Researcher: The target is dynein light chain Tctex-type 1 from a bdelloid rotifer, and the binder is a nanobody. Where do they meet?

Target: MSVEHSHDLVNMECFDVTYTTDIIRKIVEDILNKNQFNSENIDKWSRQIVDSCQKSLSEIYNSFKTIITTMIIPKNDENIHIGNACLWDYQIDGSTIIKWENDSMYCVVSAFALSLSSTT

Starting nanobody: QVQLQESGGGLVQAGGSLRLSCTTSGFTYSLPTLSWFRQAPGEEREFVGAISYSGSRIYYADSVKGRFTISRDNAKNTFYLQMNSLKTEDTAVYYCAAMKRLSRYVYDESEYDYWGQGTQVTVSS

Predicted structure:
């Protein structure tokens, strides 16, 4: 990517971790907050979360490819740890991981936004 | 349907102060960038200022720097324009605007997808 960017290239927004995290957390809360863990609903809830996150993020990051993953796990005595690694354009691409919980379960959502680069 | 509604306009003497509010509704989650624009009679609409979602980035037109302050309250879906040391040239219809997507070109009105109907501010000498 050249130092002298075209208007379109310079205008592409960098990933906003705070904004994205807040949106995803609210989506998870809207779907799961009133529920206790129930293995019969895991598939339904996971689809609802992923679909809602993709819909919201595609509008915000309309020039990006987005990847959303989720896990819903019943609580036990152990904590949950998750990590990722990305080799990409650190000035444009971004990710966030949201770990949400209530009394009976954890929900982890990982979101990634990668530019549909028009870079040279 | 996303809607923006300005309030707080009116008549004020030069040197006075006025606070405008913009309430946003019809969206599931907060909007990323919010802005104020203004238009005087017979003039083009001009940028006044913009604020990012977290408030970490705030931009002002040179003509209002030091006199106007933008803030937002994401919990109330409202953002504000505090106007101090008002001048007669500040007389205009003030519009709030919001972006649907993130853009660093906050001064460009074509980057804003949602607009309020405007509120009149009149500064008398």

Modeller: The site combines helical residues of the target, including Y19, D22 and I60, with loop residues such as V10, E13 and Y61. Numbering is sequential along each chain, not by an antibody scheme. All structures and effects on binding here are computed predictions, not measurements.

Researcher: What does S30L do in the nanobody's CDR1?

Modeller: It is predicted to be damaging. S30 has a backbone hydrogen bond to target Y19, and the mutant cannot be placed reliably. Leucine may be too bulky here, but that is an inference.

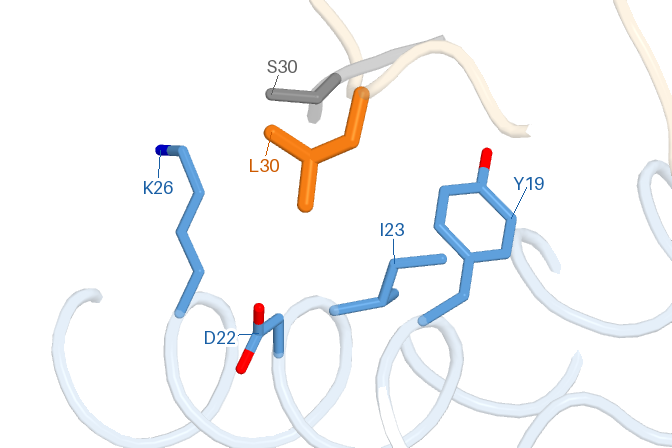
S30L beside target Y19, D22, I23 and K26, with the old side chain gray, the new one orange and the target blue. Each close-up shows one of several predicted models, with close polar atoms joined by dashes; only those that persist from model to model count as bonds in the text.

Researcher: And Y53R, in CDR2?

Modeller: The modelled interaction gets weaker. Y53 lies against target T18, Y19 and D22 and hydrogen-bonds to D22. Arginine could in principle pair with that aspartate, but the mutant has no dependable pose, suggesting that charge cannot replace the ring.

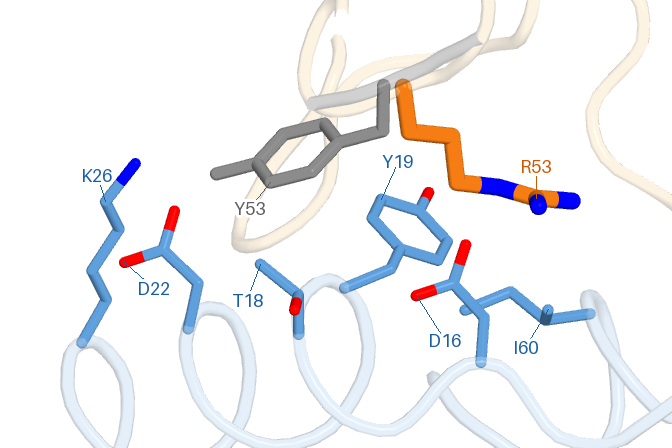
Y53R laid onto the parent's pose, near target T18, Y19 and D22.

Researcher: What about T33I, in CDR1?

Modeller: It is expected to enhance affinity, and it joins the parent sequence. Threonine has no consistent partner, whereas isoleucine reaches target M12, a good match for a hydrophobic side chain. The pose also shifts, bringing nanobody A50, R57 and Y59 against target M12, C14 and L9, respectively.

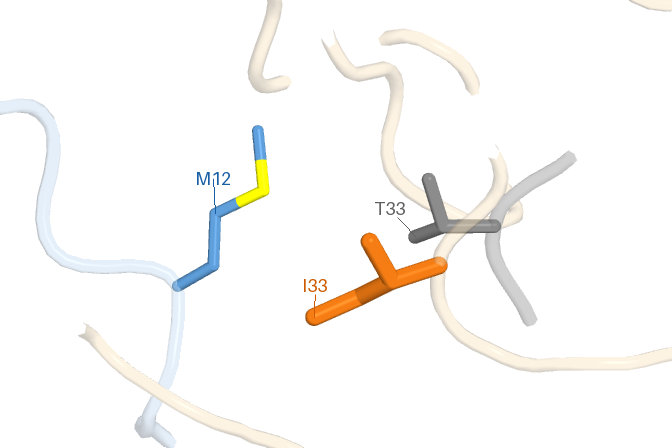
T33I with target M12.

Researcher: How does L102V fare in CDR3?

Modeller: It gives a predicted gain and is carried forward. Valine gives up leucine's packing against target I60 but keeps the backbone hydrogen bond to it, along with contacts to target E13 and Y61. Nanobody S54 gains a backbone hydrogen bond to target D16, and nanobody R57 bonds to the backbone of target N11 and Q91. The shorter side chain may let CDR2 settle closer.

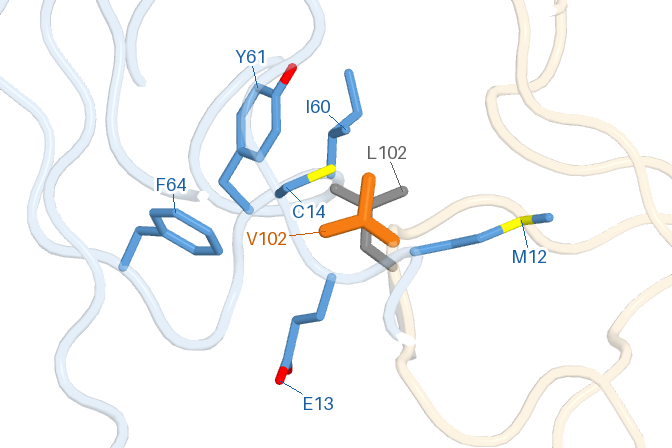
L102V among target E13, I60 and Y61.

Researcher: Next door, what does R101M do?

Modeller: The modelled interaction gets much weaker. Arginine rests against target I60, while methionine meets target N62 instead. Nanobody R104 also loses a hydrogen bond to target S117, and nanobody Y107 leaves target L9, so removing the arginine may disturb CDR3 more widely.

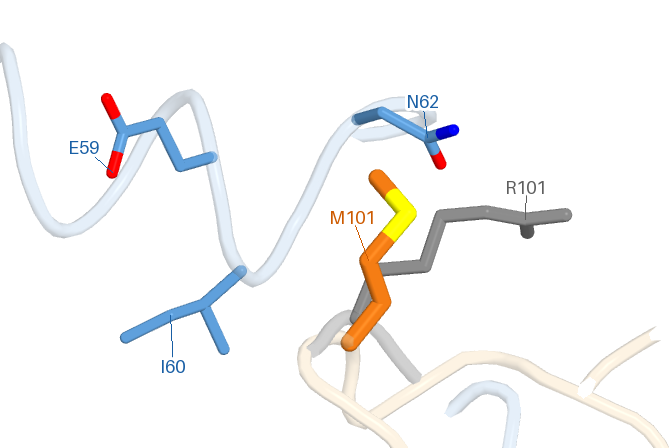
R101M near target E59, I60 and N62.

Researcher: And S52N, in CDR2?

Modeller: This substitution is predicted to be advantageous and enters the parent sequence. Serine and asparagine both only graze target M12 and D16. However, nanobody S54 adds a hydrogen bond to D16, while nanobody Y107 loses contact with target L9. The benefit may be indirect, with asparagine shaping the loop around S54.

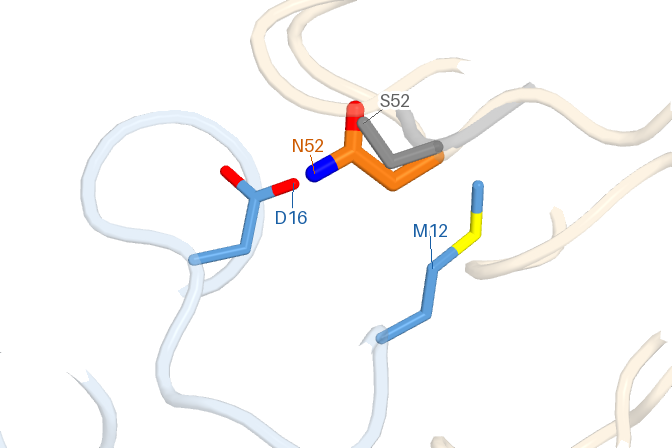
S52N beside target M12 and D16.

Researcher: What happens with Y53L?

Modeller: It is expected to reduce affinity sharply. Leucine still touches target Y19, but loses target T18 and D22, including the hydrogen bond. Together with the arginine mutant, this suggests that the helix suits tyrosine's combination of a broad ring and a polar tip.

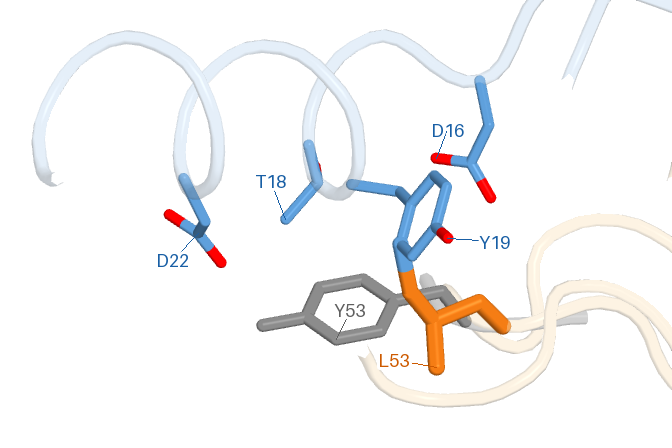
Y53L with target T18, Y19 and D22.

Researcher: How does V102I compare with the parent sequence?

Modeller: It is a predicted loss. Isoleucine keeps valine's contacts and restores packing against target I60. Elsewhere, nanobody P32 loses I60 and nanobody I33 and A50 lose target M12, although nanobody R57 and Y59 gain contacts. The extra carbon may push the neighbouring loops into a poorer fit.

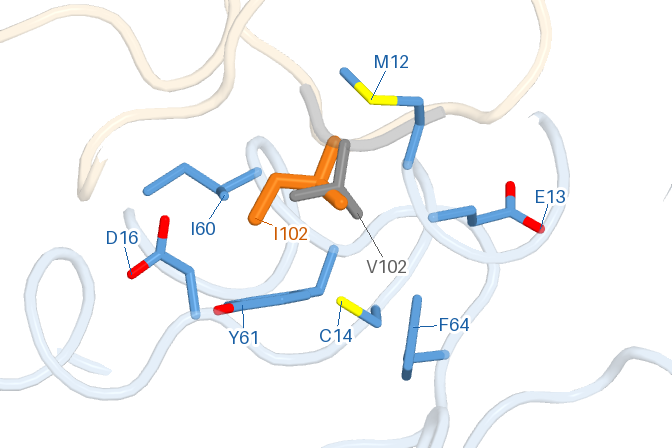
V102I among target M12, E13, I60 and Y61.

Researcher: What about R101L?

Modeller: It is predicted to be severely damaging. Leucine touches target I60 just as arginine does, so the contacts do not explain it. Since both uncharged replacements fare badly, positive charge near target E59 may matter, although no salt bridge is seen.

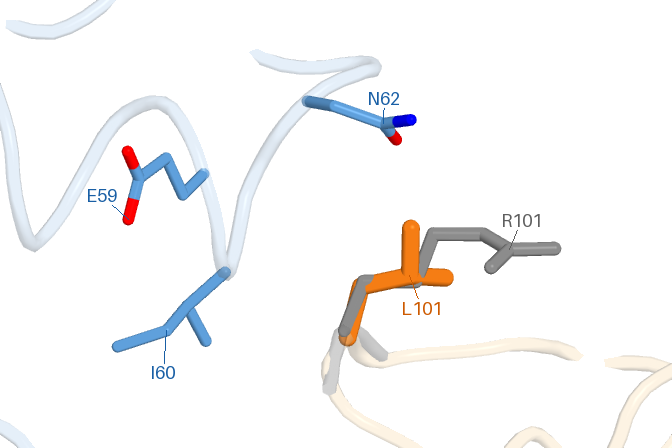
R101L near target E59, I60 and N62.

Researcher: Further along CDR3, what does V106I do?

Modeller: It is predicted to be tolerated, without an advantage, so valine stays. Either side chain lies against target M12. The backbone hydrogen bond between nanobody S103 and target E13 disappears at no evident net cost.

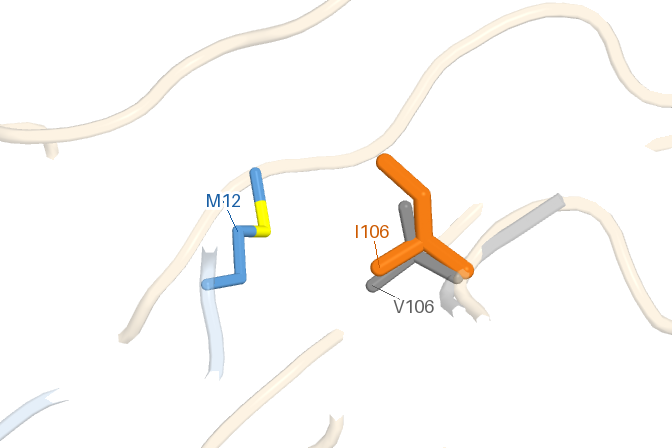
V106I with target M12.

Researcher: And V102A?

Modeller: That brings a large predicted loss. Alanine retains target E13 and Y61 and the backbone bond to target I60. Yet nanobody A50 and R57 lose target M12, and R57 loses its bond to target N11. Alanine probably underfills a space for which leucine and isoleucine are too large.

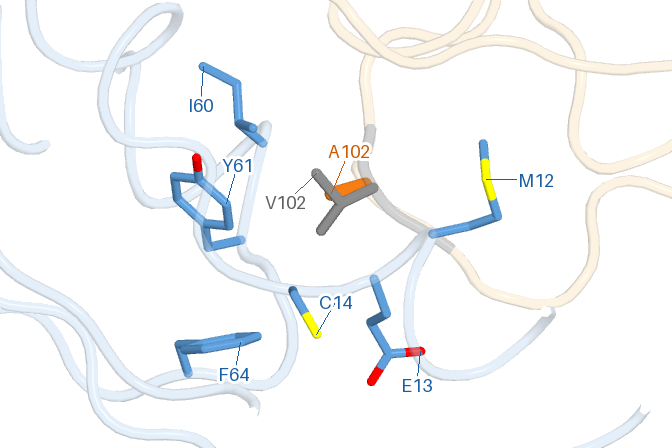
V102A among target M12, E13, I60 and Y61.

Researcher: Back in CDR2, how does R57S fare?

Modeller: The modelled interaction weakens. Arginine stretches along target M12 and C14 and hydrogen-bonds to the backbone of target N11 and Q91. Serine keeps only M12, presumably because it lacks the reach. Nanobody A50 also loses its M12 contact, and nanobody S54 and S103 lose hydrogen bonds to target D16 and E13.

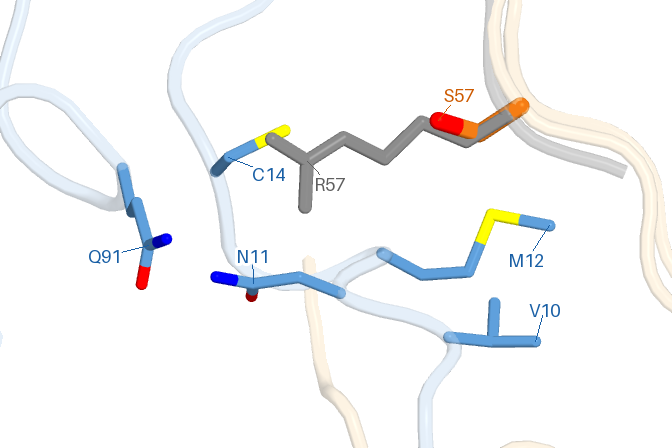
R57S with target N11, M12, C14 and Q91.

Researcher: What does S103D do in CDR3?

Modeller: It is expected to reduce affinity greatly. Serine's backbone hydrogen bond to target E13 gives way to packing against E13 and target S63, with hydrogen bonds to S63. Some contacts form elsewhere, but nanobody A50 and R57 lose target M12, and nanobody R101 loses target I60. An acidic side chain beside E13 may be repelled, displacing the loop.

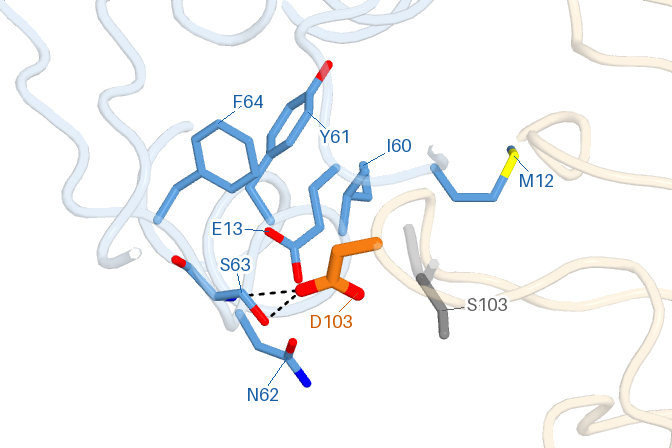
S103D near target E13, I60 and S63.

Researcher: And I58P, in CDR2?

Modeller: The substitution is predicted to be damaging. Isoleucine only brushes target V10 and M12, and proline makes no lasting contact. Nanobody Y59 gains target L9, but nanobody S54 loses its hydrogen bonding to target D16, and nanobody A50 leaves M12. Proline restricts the backbone and lacks an amide hydrogen, so it may distort CDR2.

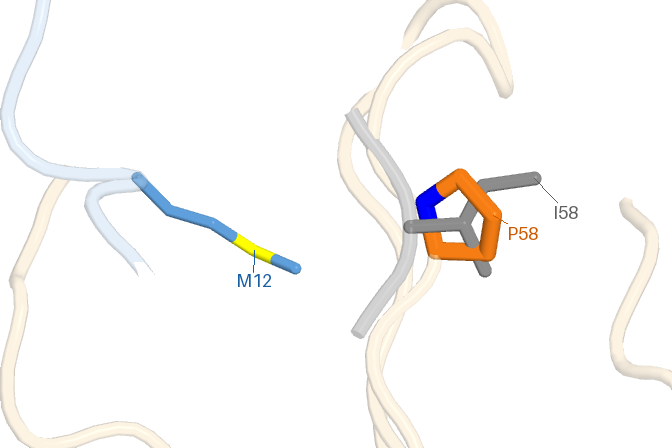
I58P with target M12.

Researcher: What about R104N, in CDR3?

Modeller: Predicted affinity is about unchanged, and the parent sequence keeps arginine. Its salt bridge to target E13 is replaced by packing against target V10 and E13 and hydrogen bonds to the backbone of target M12 and E13. Other contacts come and go, so the new arrangement seems to compensate for the lost charge pair.

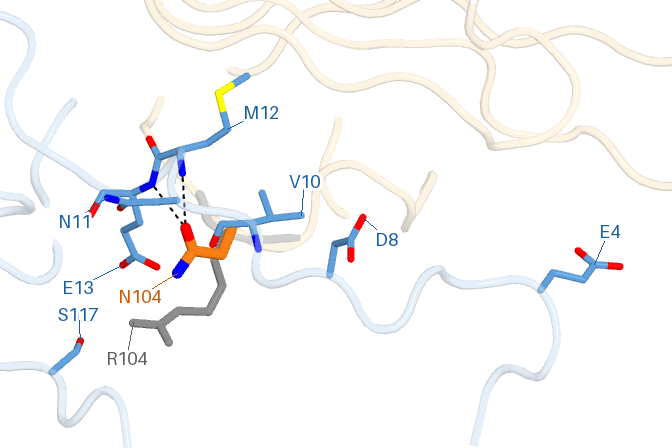
R104N beside target V10, M12 and E13.

Researcher: How does V106F fare?

Modeller: The modelled interaction is about as strong as before, so valine remains. Phenylalanine also rests against target M12, and nanobody S103 again loses its backbone bond to target E13. This position appears to accept hydrophobic side chains of quite different sizes.

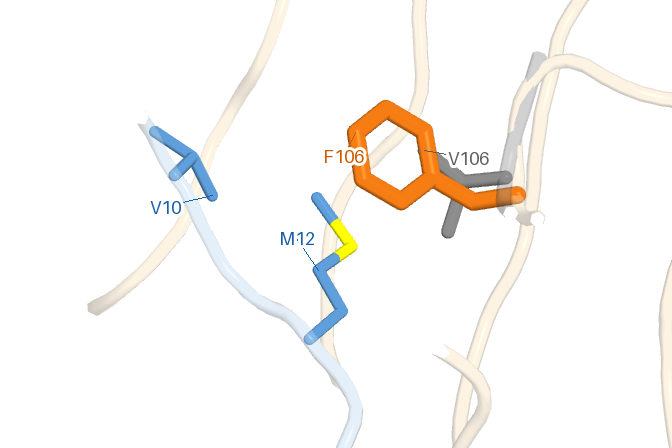
V106F with target V10 and M12.

Researcher: And P32W, in CDR1?

Modeller: The predicted loss is large. Proline touches target Y19 and I60, while tryptophan keeps Y19 and trades I60 for target D16. Despite new contacts elsewhere, nanobody Y53 loses its packing against target T18 and D22, and nanobody S54 loses its backbone bond to D16. The large ring probably crowds CDR2 away.

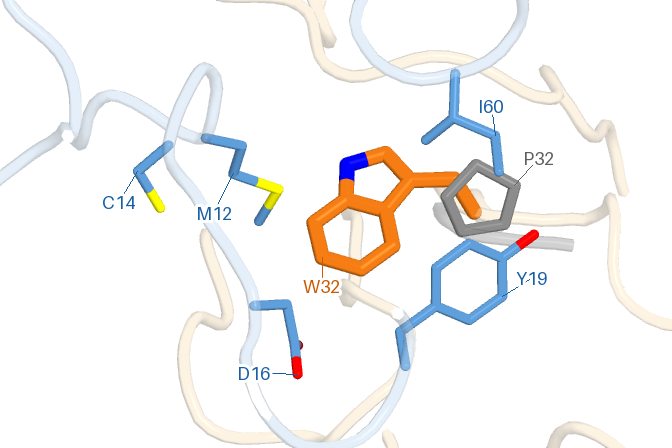
P32W near target D16, Y19 and I60.

Researcher: Which design comes out best overall?

Modeller: The T33I/S52N/L102V mutant, which has a confidently predicted interface and a much stronger modelled interaction than the starting nanobody.

Its sequence is: QVQLQESGGGLVQAGGSLRLSCTTSGFTYSLPILSWFRQAPGEEREFVGAINYSGSRIYYADSVKGRFTISRDNAKNTFYLQMNSLKTEDTAVYYCAAMKRVSRYVYDESEYDYWGQGTQVTVSS

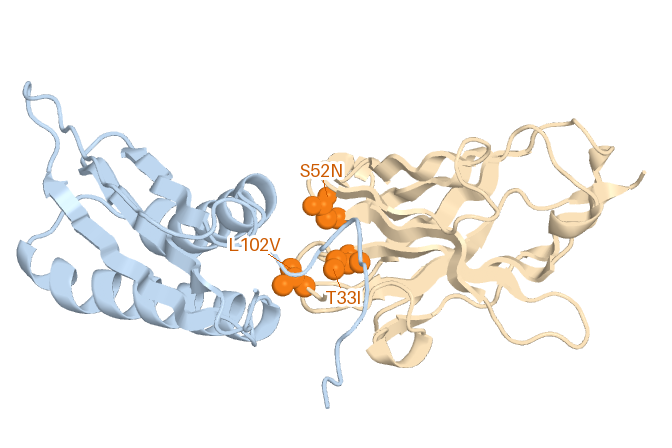
The whole final complex, with the target pale blue, the nanobody pale orange and the T33I/S52N/L102V side chains as orange spheres.

Researcher: So what does this target want from a binder?

Modeller: The predictions favor hydrophobic cover for target M12, supplied by nanobody I33, A50 and V106, and a side chain of valine's size at nanobody position 102, against target E13 and Y61. Around target Y19, they favor keeping the nanobody's compact S30 and P32, and Y53 with its bond to target D22. They also favor the nanobody's long R57 for reaching the target backbone, its R101 beside target I60, and its N52, which may help S54 bond to target D16.

On the nanobody, position 104 tolerates asparagine and 106 tolerates larger hydrophobic residues. The substitutions predicted to be damaging are bulky residues at 30 or 32, leucine or arginine at 53, serine at 57, proline at 58, hydrophobic replacements at 101, larger or smaller aliphatic residues at 102, and aspartate at 103.